Designing a nanobody against a MaoC family dehydratase

The target is a MaoC family dehydratase from Pseudomonadota: MPHAKSGNFCAFTFDNAREFVGREIGVTAWHRVTQDQVDRFADVTRDHDWMHVDPERARRELPYGGTISFGFYTLSLLTAFSHEVGLWPDGAGYGLNYGLNRVRWMAPVPVGSRIRGRFVLEAFDPHPSGGYLSTTRATVEIEGEEKPAMVAEWLGLFMRGADAA

The starting nanobody, numbered sequentially rather than by an antibody scheme: QVQLVESGGALVQPGGSLRLSCAASGFTINFFVSRWYRQAPGKEREWVAGMRGSSGETSYEDSVKGRFTISRDDARNTVYLQMNSLKPEDTAVYYCNVNARMQYWGQGTQVTVSS

The two are predicted to dock like this:
């Protein structure tokens, strides 16, 4: 009840986060994965495997109609998607990308596909550092496909801001 | 560097309207959740309205539903709060907020609803 109507889709707080455990925080808009994005990621990561960067060959030799994106590119997009849905607790002074418990890439993402991120808060617990550790189930969906591109259990460590009294 | 600047606060009569602006620089406001808060004298700061990045989905605090509208102009990198049917209890300093890994706040703009 309060989670859907109180503006909590935009953010949850350190004080009300418990109300969101087990619930979906938000879903992003659809975002197209382009060859230019994939090519840039290939350059930065120095991985120019033909399945990612050679559309002509990929169209001939892969069953996906062209090149596919990187699994790690999909993972890297979680930060942008989390900003879009407002995953961070209100009142945080700062947050750290703390880790991942597990990541499964369930389906390749054909270049040109649209993807979106879906986030469910699974836990929000005190941490010995004095902050709070969130566990979020992040699902990256592919438009028109039943299998997701990726499912991840994503950890964030959040510290209250000095003025969040 | 990231900056949010609110403007548009004024003295207005009950029943009047006002449009607040929050201009962002140093980042693309469409990538984040944007929010409006307000703080009346002697009260805690309270959430008023919010808008998701990209999709533009909106949500409102109950007392302002139907009277206030949050919107965004991506070309100007600016979020707005249209306030209609203003009441004396809407008197407050209004703050723009962007929810990211770190919270970003404007300096606030004063809205006063009074005869």
């Amino acid at each position: 009840m309060p989670h859907a109507k109180s503006g909590n889709f935009c953010a949850f707080t350190f004080d009300n986060a418990r109300e969101f455990v087990g619930r979906e925080i938000g879903v992003t808009a659809w975002h197209r994965v382009t060859q230019d994005q994939v090519d840039r990621f290939a350059d930065v990561t120095r991985d120019h495997d033909w399945m990612h960067v050679d559309p002509e060959r990929a169209r001939r030799e892969l069953p996906y109609g062209g090149t596919i994106s990187f699994g790690f590119y999909t993972l890297s997009l979680l930060t942008a998607f989390s900003h879009e849905v407002g995953l961070w607790p209100d009142g945080a002074g700062y947050g750290l990308n703390y880790g991942l418990n597990r990541v499964r890439w369930m389906a390749p993402v054909p270049v040109g596909s649209r993807i979106r991120g879906r986030f469910v808060l699974e836990a929000f617990d005190p941490h010995p550092s004095g902050g709070y550790l969130s566990t979020t189930r992040a699902t990256v969906e592919i438009e028109g496909e039943e299998k997701p591109a990726m499912v991840a259990e994503w950890l964030g460590l959040f510290m209250r801001g000095a003025d969040a009294a | 560097q990231v900056q949010l600047v609110e403007s548009g606060g004024a003295l207005v009569q009950p029943g009047g309207s006002l449009r607040l602006s929050c201009a962002a620089s140093g980042f693309t406001i469409n990538f984040f959740v944007s929010r409006w808060y307000r703080q009346a004298p002697g009260k805690e700061r309270e959430w008023v309205a919010g808008m998701r990045g990209s999709s533009g989905e909106t949500s409102y605090e109950d007392s302002v539903k139907g009277r206030f509208t949050i919107s965004r102009d991506d070309a100007r990198n600016t979020v707005y709060l249209q306030m209609n049917s203003l009441k004396p209890e809407d008197t407050a300093v209004y703050y723009c907020n962007v929810n990211a890994r770190m919270q970003y706040w404007g300096q606030g703009t004063q809205v006063t609803v009074s005869s």

The structures and binding effects described here, however plausible, are predictions and have not been measured.

Mutant 1. Problem: Before V33A goes on the order sheet, is it predicted to hurt binding? Solution: No, it is essentially neutral. In the binder's CDR1, Val33 rests against target Cys10, Val85 and Gly86. Alanine gives up that packing but keeps the backbone hydrogen bond to target His83, while binder Asn99 picks up Gly86, perhaps compensating. The starting design remains the running best.

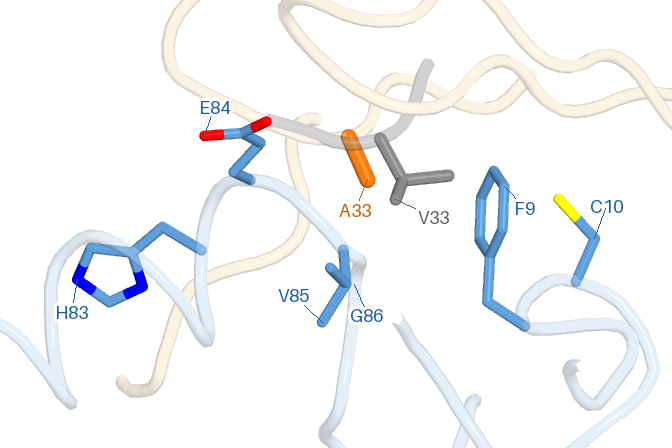
V33A near target Cys10, His83, Val85 and Gly86, with the old side chain gray, the new one orange and target residues blue. Dashes in these pictures mark polar contacts in a single prediction; the discussion ignores those that don't recur across predictions.

Mutant 2. Problem: Does F31N strengthen the binder's modelled hold on the target? Solution: No, predicted binding gets weaker. CDR1's Phe31 shares a backbone hydrogen bond with target Glu84, and with asparagine the binder cannot be placed reliably. Asparagine has the same backbone, so that contact alone does not explain the loss.

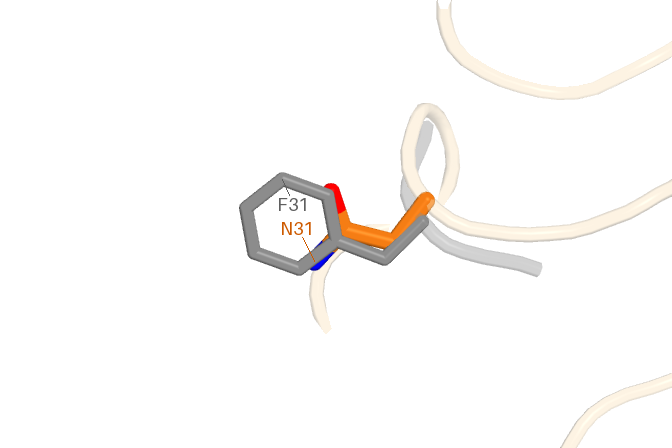
Close-up of F31N in the binder.

Mutant 3. Problem: Is the F31M, F32L, R35K mutant modelled as a stronger binder than the running best, or a weaker one? Solution: A weaker one. In CDR1, Met31 loses the bond to target Glu84, and Leu32 only grazes target His83, where phenylalanine packed. Lys35 preserves the salt bridge to target Asp90. The binder shifts, bringing its Asn99 and Arg101 to His83 but breaking its Gly53 backbone bond to Glu84. Losing hold of Glu84 may be the cost, though no single mutation can be blamed.

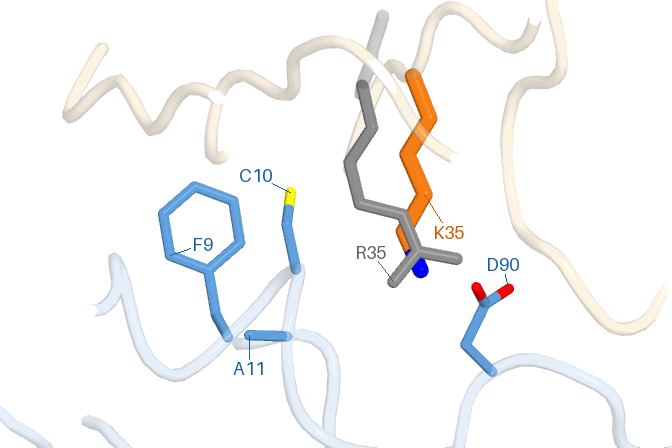
R35K with target Phe9, Cys10, Ala11 and Asp90.

Mutant 4. Problem: Is G53L expected to increase affinity? Solution: No, a large decrease is expected. CDR2's Gly53 bonds backbone to backbone with target Glu84, and the leucine mutant finds no convincing binding position. This close approach probably depends on glycine's small size or unusual flexibility.

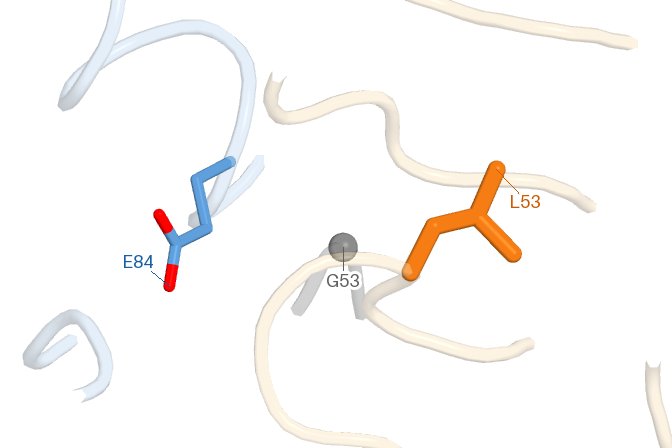
G53L overlaid on the running best's pose, beside target Glu84.

Mutant 5. Problem: What consequence do R52T, G53L and S54G have for binding? Solution: Predicted binding becomes much weaker. In the original CDR2, Arg52 hydrogen-bonds to the backbone of target Phe9, Ile25 and Val85, and Ser54 leans on target Glu84. The mutant has no dependable pose. G53L alone could account for this, and shrinking its neighbours does not rescue it.

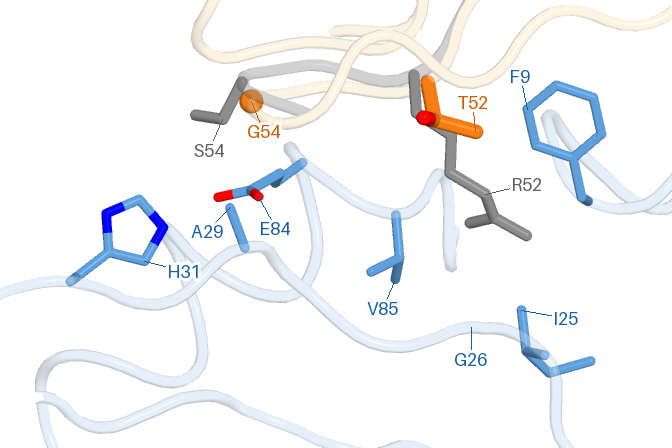
R52T and S54G overlaid on the running best's pose, near target Phe9, Ile25, Glu84 and Val85.

Mutant 6. Problem: Is the V33E mutant predicted to be the better binder? Solution: No, it is predicted to be far worse, and its placement is uncertain. Glutamate brings a charge to where valine nestles against target Cys10, Val85 and Gly86. Since alanine is tolerated, burying a longer, charged side chain is the likely trouble.

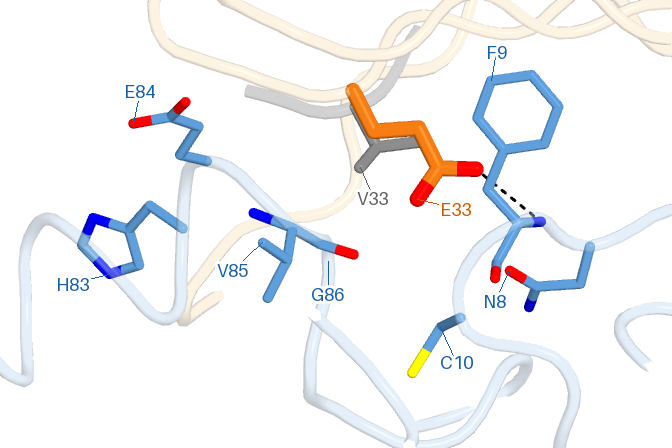
V33E among target Cys10, His83, Val85 and Gly86.

Mutant 7. Problem: Before we order S54Y, S55T and R101G together, are they expected to hurt binding? Solution: No, they are predicted to help. In CDR2, Tyr54 keeps serine's contact with target Glu84 and also reaches target His31, while Thr55 settles onto target Ala29, which serine only brushed. In CDR3, Gly101 gives up arginine's packing against target Gly95, and elsewhere binder Arg35 loses its salt bridge to target Asp90. The broader CDR2 surface may outweigh these losses, but the individual effects are unresolved. This becomes the running best.

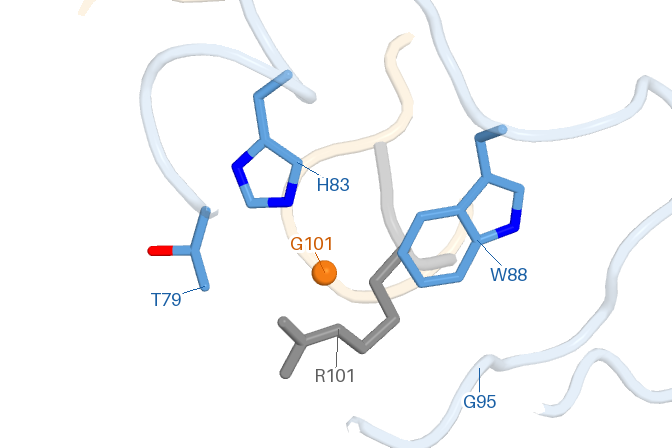
R101G with target Thr79, His83, Trp88 and Gly95.

Mutant 8. Problem: Do T28P, F31N and V33A strengthen the binder's grip? Solution: No, predicted binding stays roughly where it was. In CDR1, position 28 makes no lasting contact either way. Ala33 lets go of target Val85 and Gly86, while binder Arg35 gains a hydrogen bond to the Gly86 backbone. Phe31 only skims the target in this running best, which may be why asparagine is tolerated here. None of the three is kept.

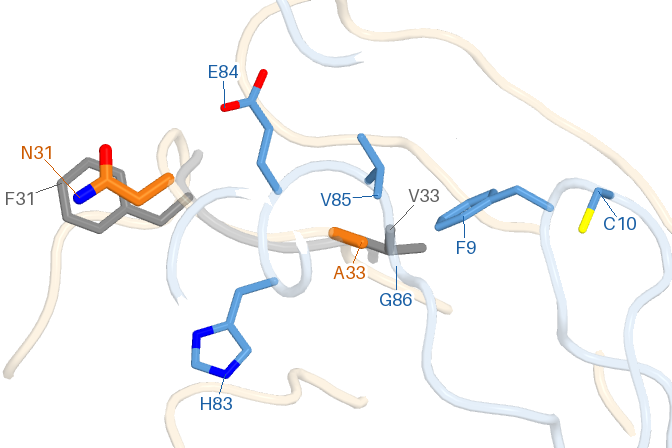
V33A and F31N near target Phe9, His83, Glu84 and Gly86.

Mutant 9. Problem: Which better describes the F31N, R52H, N99W mutant, stronger or weaker than the running best? Solution: Much weaker, by prediction, with no trustworthy pose. Histidine is probably too short to copy binder Arg52's bonds to target Ile25 and Val85, and tryptophan may crowd the spot where CDR3's Asn99 meets target Trp88. F31N could contribute too.

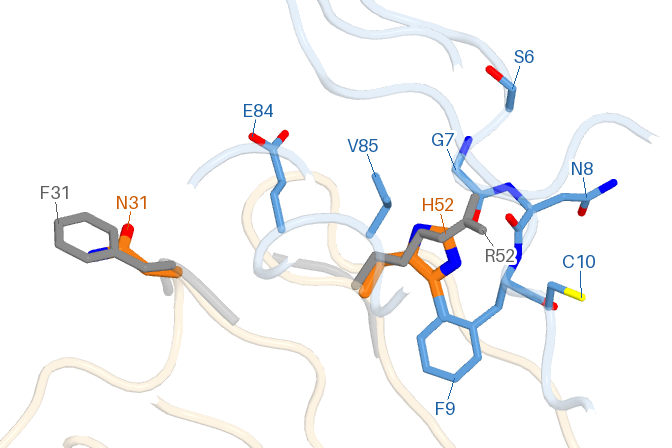
R52H and F31N with target Phe9, Glu84 and Val85.

Mutant 10. Problem: Are F31K, R35Y and T58F expected to raise affinity? Solution: No, a steep drop is expected. Binder Phe31 and CDR2's Thr58 touch the target only lightly, while Arg35 lies against target Cys10. The new rings at 35 and 58 may not fit, but the mutant yields no reliable complex to show why.

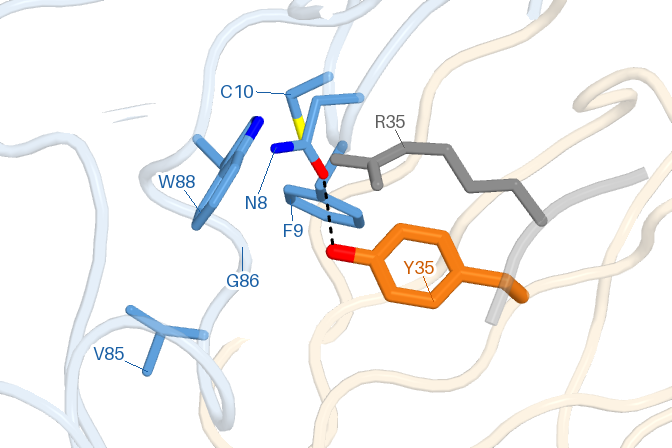
R35Y near target Phe9, Cys10, Gly86 and Trp88.

Mutant 11. Problem: What does R52K do to binding? Solution: Modelled binding becomes weaker. Lysine still lies against target Phe9 but loses arginine's hydrogen bonds to the backbone of target Ile25 and Val85. Binder Trp47 also leaves target Cys10, and binder Ser59 loses its bond to target Gly7. Positive charge alone seems insufficient: arginine's branched tip can bridge backbone carbonyls more readily than lysine's single amine.

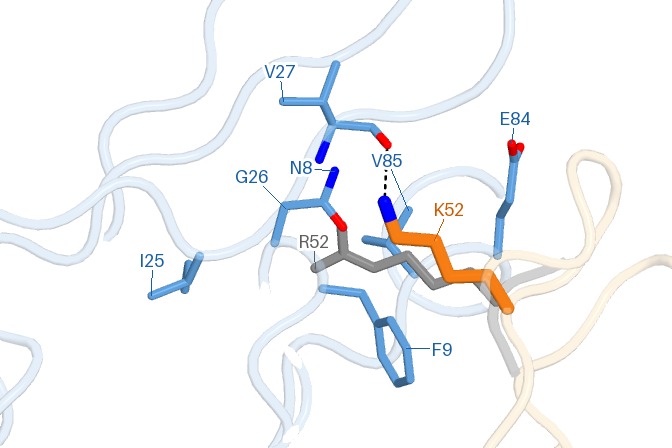
R52K with target Phe9, Ile25 and Val85.

Mutant 12. Problem: Is the Q103S mutant predicted to bind better? Solution: No, it is predicted to be comparable. CDR3's Gln103 touches target Ala92 and bonds to its backbone, whereas serine makes a backbone bond with target Gly93. Binder Ser59 loses its bond to target Gly7. The trade appears even, and the running best stands.

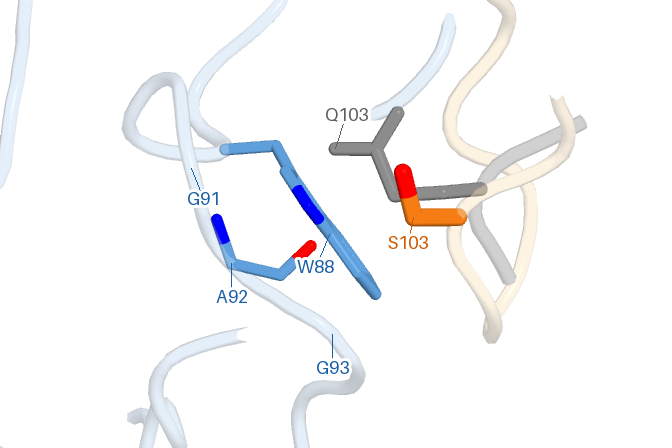
Q103S beside target Trp88, Ala92 and Gly93.

Mutant 13. Problem: Before R52F, G53N and S59K go on the order sheet, are they predicted to hurt binding? Solution: Yes, severely, and no clear binding position emerges. All three original CDR2 residues hydrogen-bond to target backbone: Arg52 to Ile25 and Val85, Gly53 to Glu84, and Ser59 to Gly7. Disrupting that network is a plausible cause, though each mutation's share is unknown.

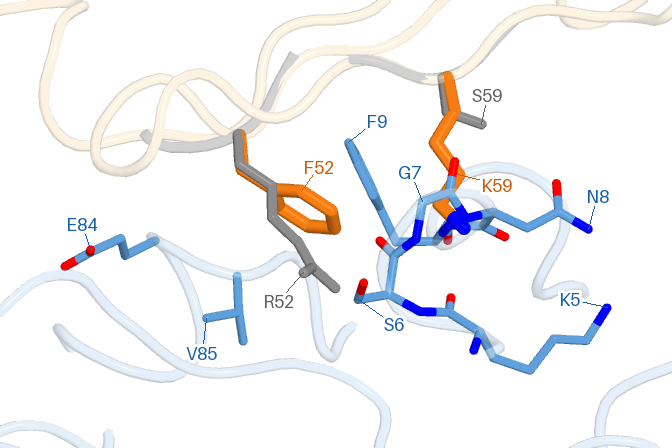
R52F and S59K overlaid on the running best's pose, near target Gly7, Phe9 and Val85.

Mutant 14. Problem: Do I29L, F32Y and Q103S strengthen the hold on the target? Solution: Yes, predicted binding strengthens. In CDR1, position 29 has no steady contact before or after, and Tyr32 rests on target His83 as phenylalanine did. Ser103 trades target Ala92 for packing and a backbone bond with target Gly93. Binder Gly101 gains a backbone bond to target Gly95, and binder Ser59 switches its bond from target Gly7 to Asn8. Better pairing with the target strand may help, but Q103S alone is neutral, so at least one CDR1 mutation probably matters. All three join the running best.

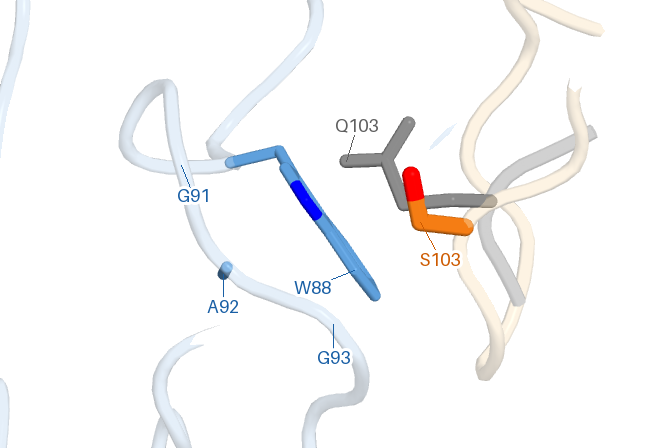
Q103S with target Trp88, Gly91, Ala92 and Gly93.

Mutant 15. Problem: Does V33A make this running best a stronger binder or a weaker one? Solution: A stronger one, by prediction, and it is kept. Alanine retains the packing against target Phe9 and the backbone bond to target His83 while releasing target Val85 and Gly86. Binder Arg35 now bonds to the Gly86 backbone, and binder Trp47 and Ala100 reach target Ala11 and His83, respectively. Binder Glu57 leaves Phe9, and Ser59 loses its bond to target Asn8. The smaller side chain may let its neighbours settle closer, a benefit that seems to depend on the surrounding mutations.

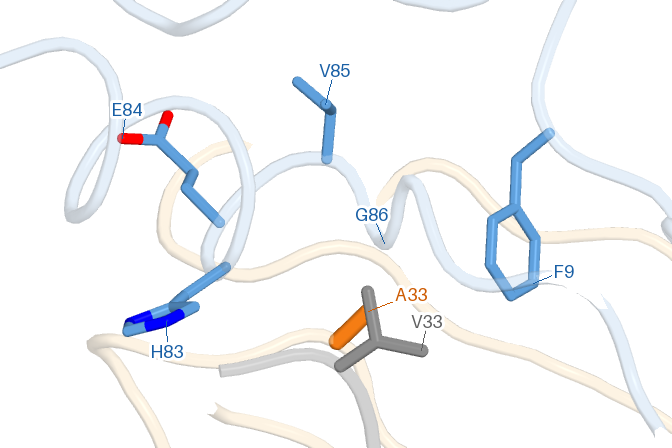
V33A beside target Phe9, His83, Val85 and Gly86.

The overall best carries I29L, F32Y, V33A, S54Y, S55T, R101G and Q103S, and is predicted to bind far better than the start, with a confidently modelled interface: QVQLVESGGALVQPGGSLRLSCAASGFTLNFYASRWYRQAPGKEREWVAGMRGYTGETSYEDSVKGRFTISRDDARNTVYLQMNSLKPEDTAVYYCNVNAGMSYWGQGTQVTVSS

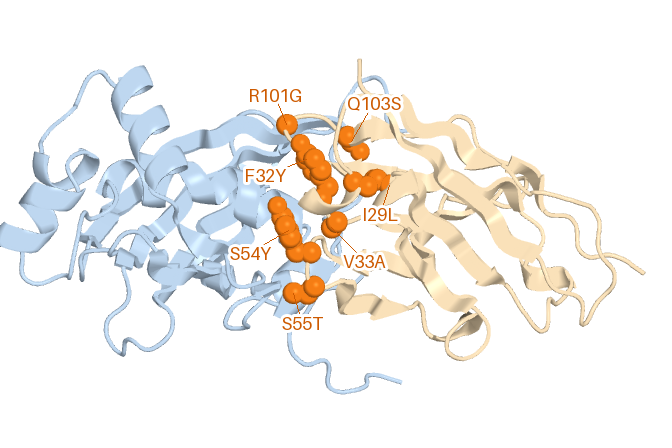
The whole final complex, with the target pale blue, the binder pale orange and side chains that differ from the start as orange spheres.

What does this target want? The predictions favor a binder that hydrogen-bonds to its backbone. Binder Phe31, Ala33 and Gly53 meet the target helix at His83 and Glu84, while binder Gly101 and Ser103 pair with the target strand at Gly95 and Gly93. Binder Arg52 bridges target Ile25 and Val85, and binder Arg35 reaches target Gly86. Around these bonds, the favored design packs its Tyr32 against target His83, its Tyr54 against His31 and Glu84, and its Thr55 against Ala29, although those three are tested only in combinations.

On the binder, the predictions favor keeping arginine at 52 and glycine at 53, with a small nonpolar residue at 33 and phenylalanine as the safer choice at 31. They argue against glutamate at 33, bulk at 53 and even lysine at 52. They also suggest retrying a neutral mutation such as V33A once the interface around it has changed.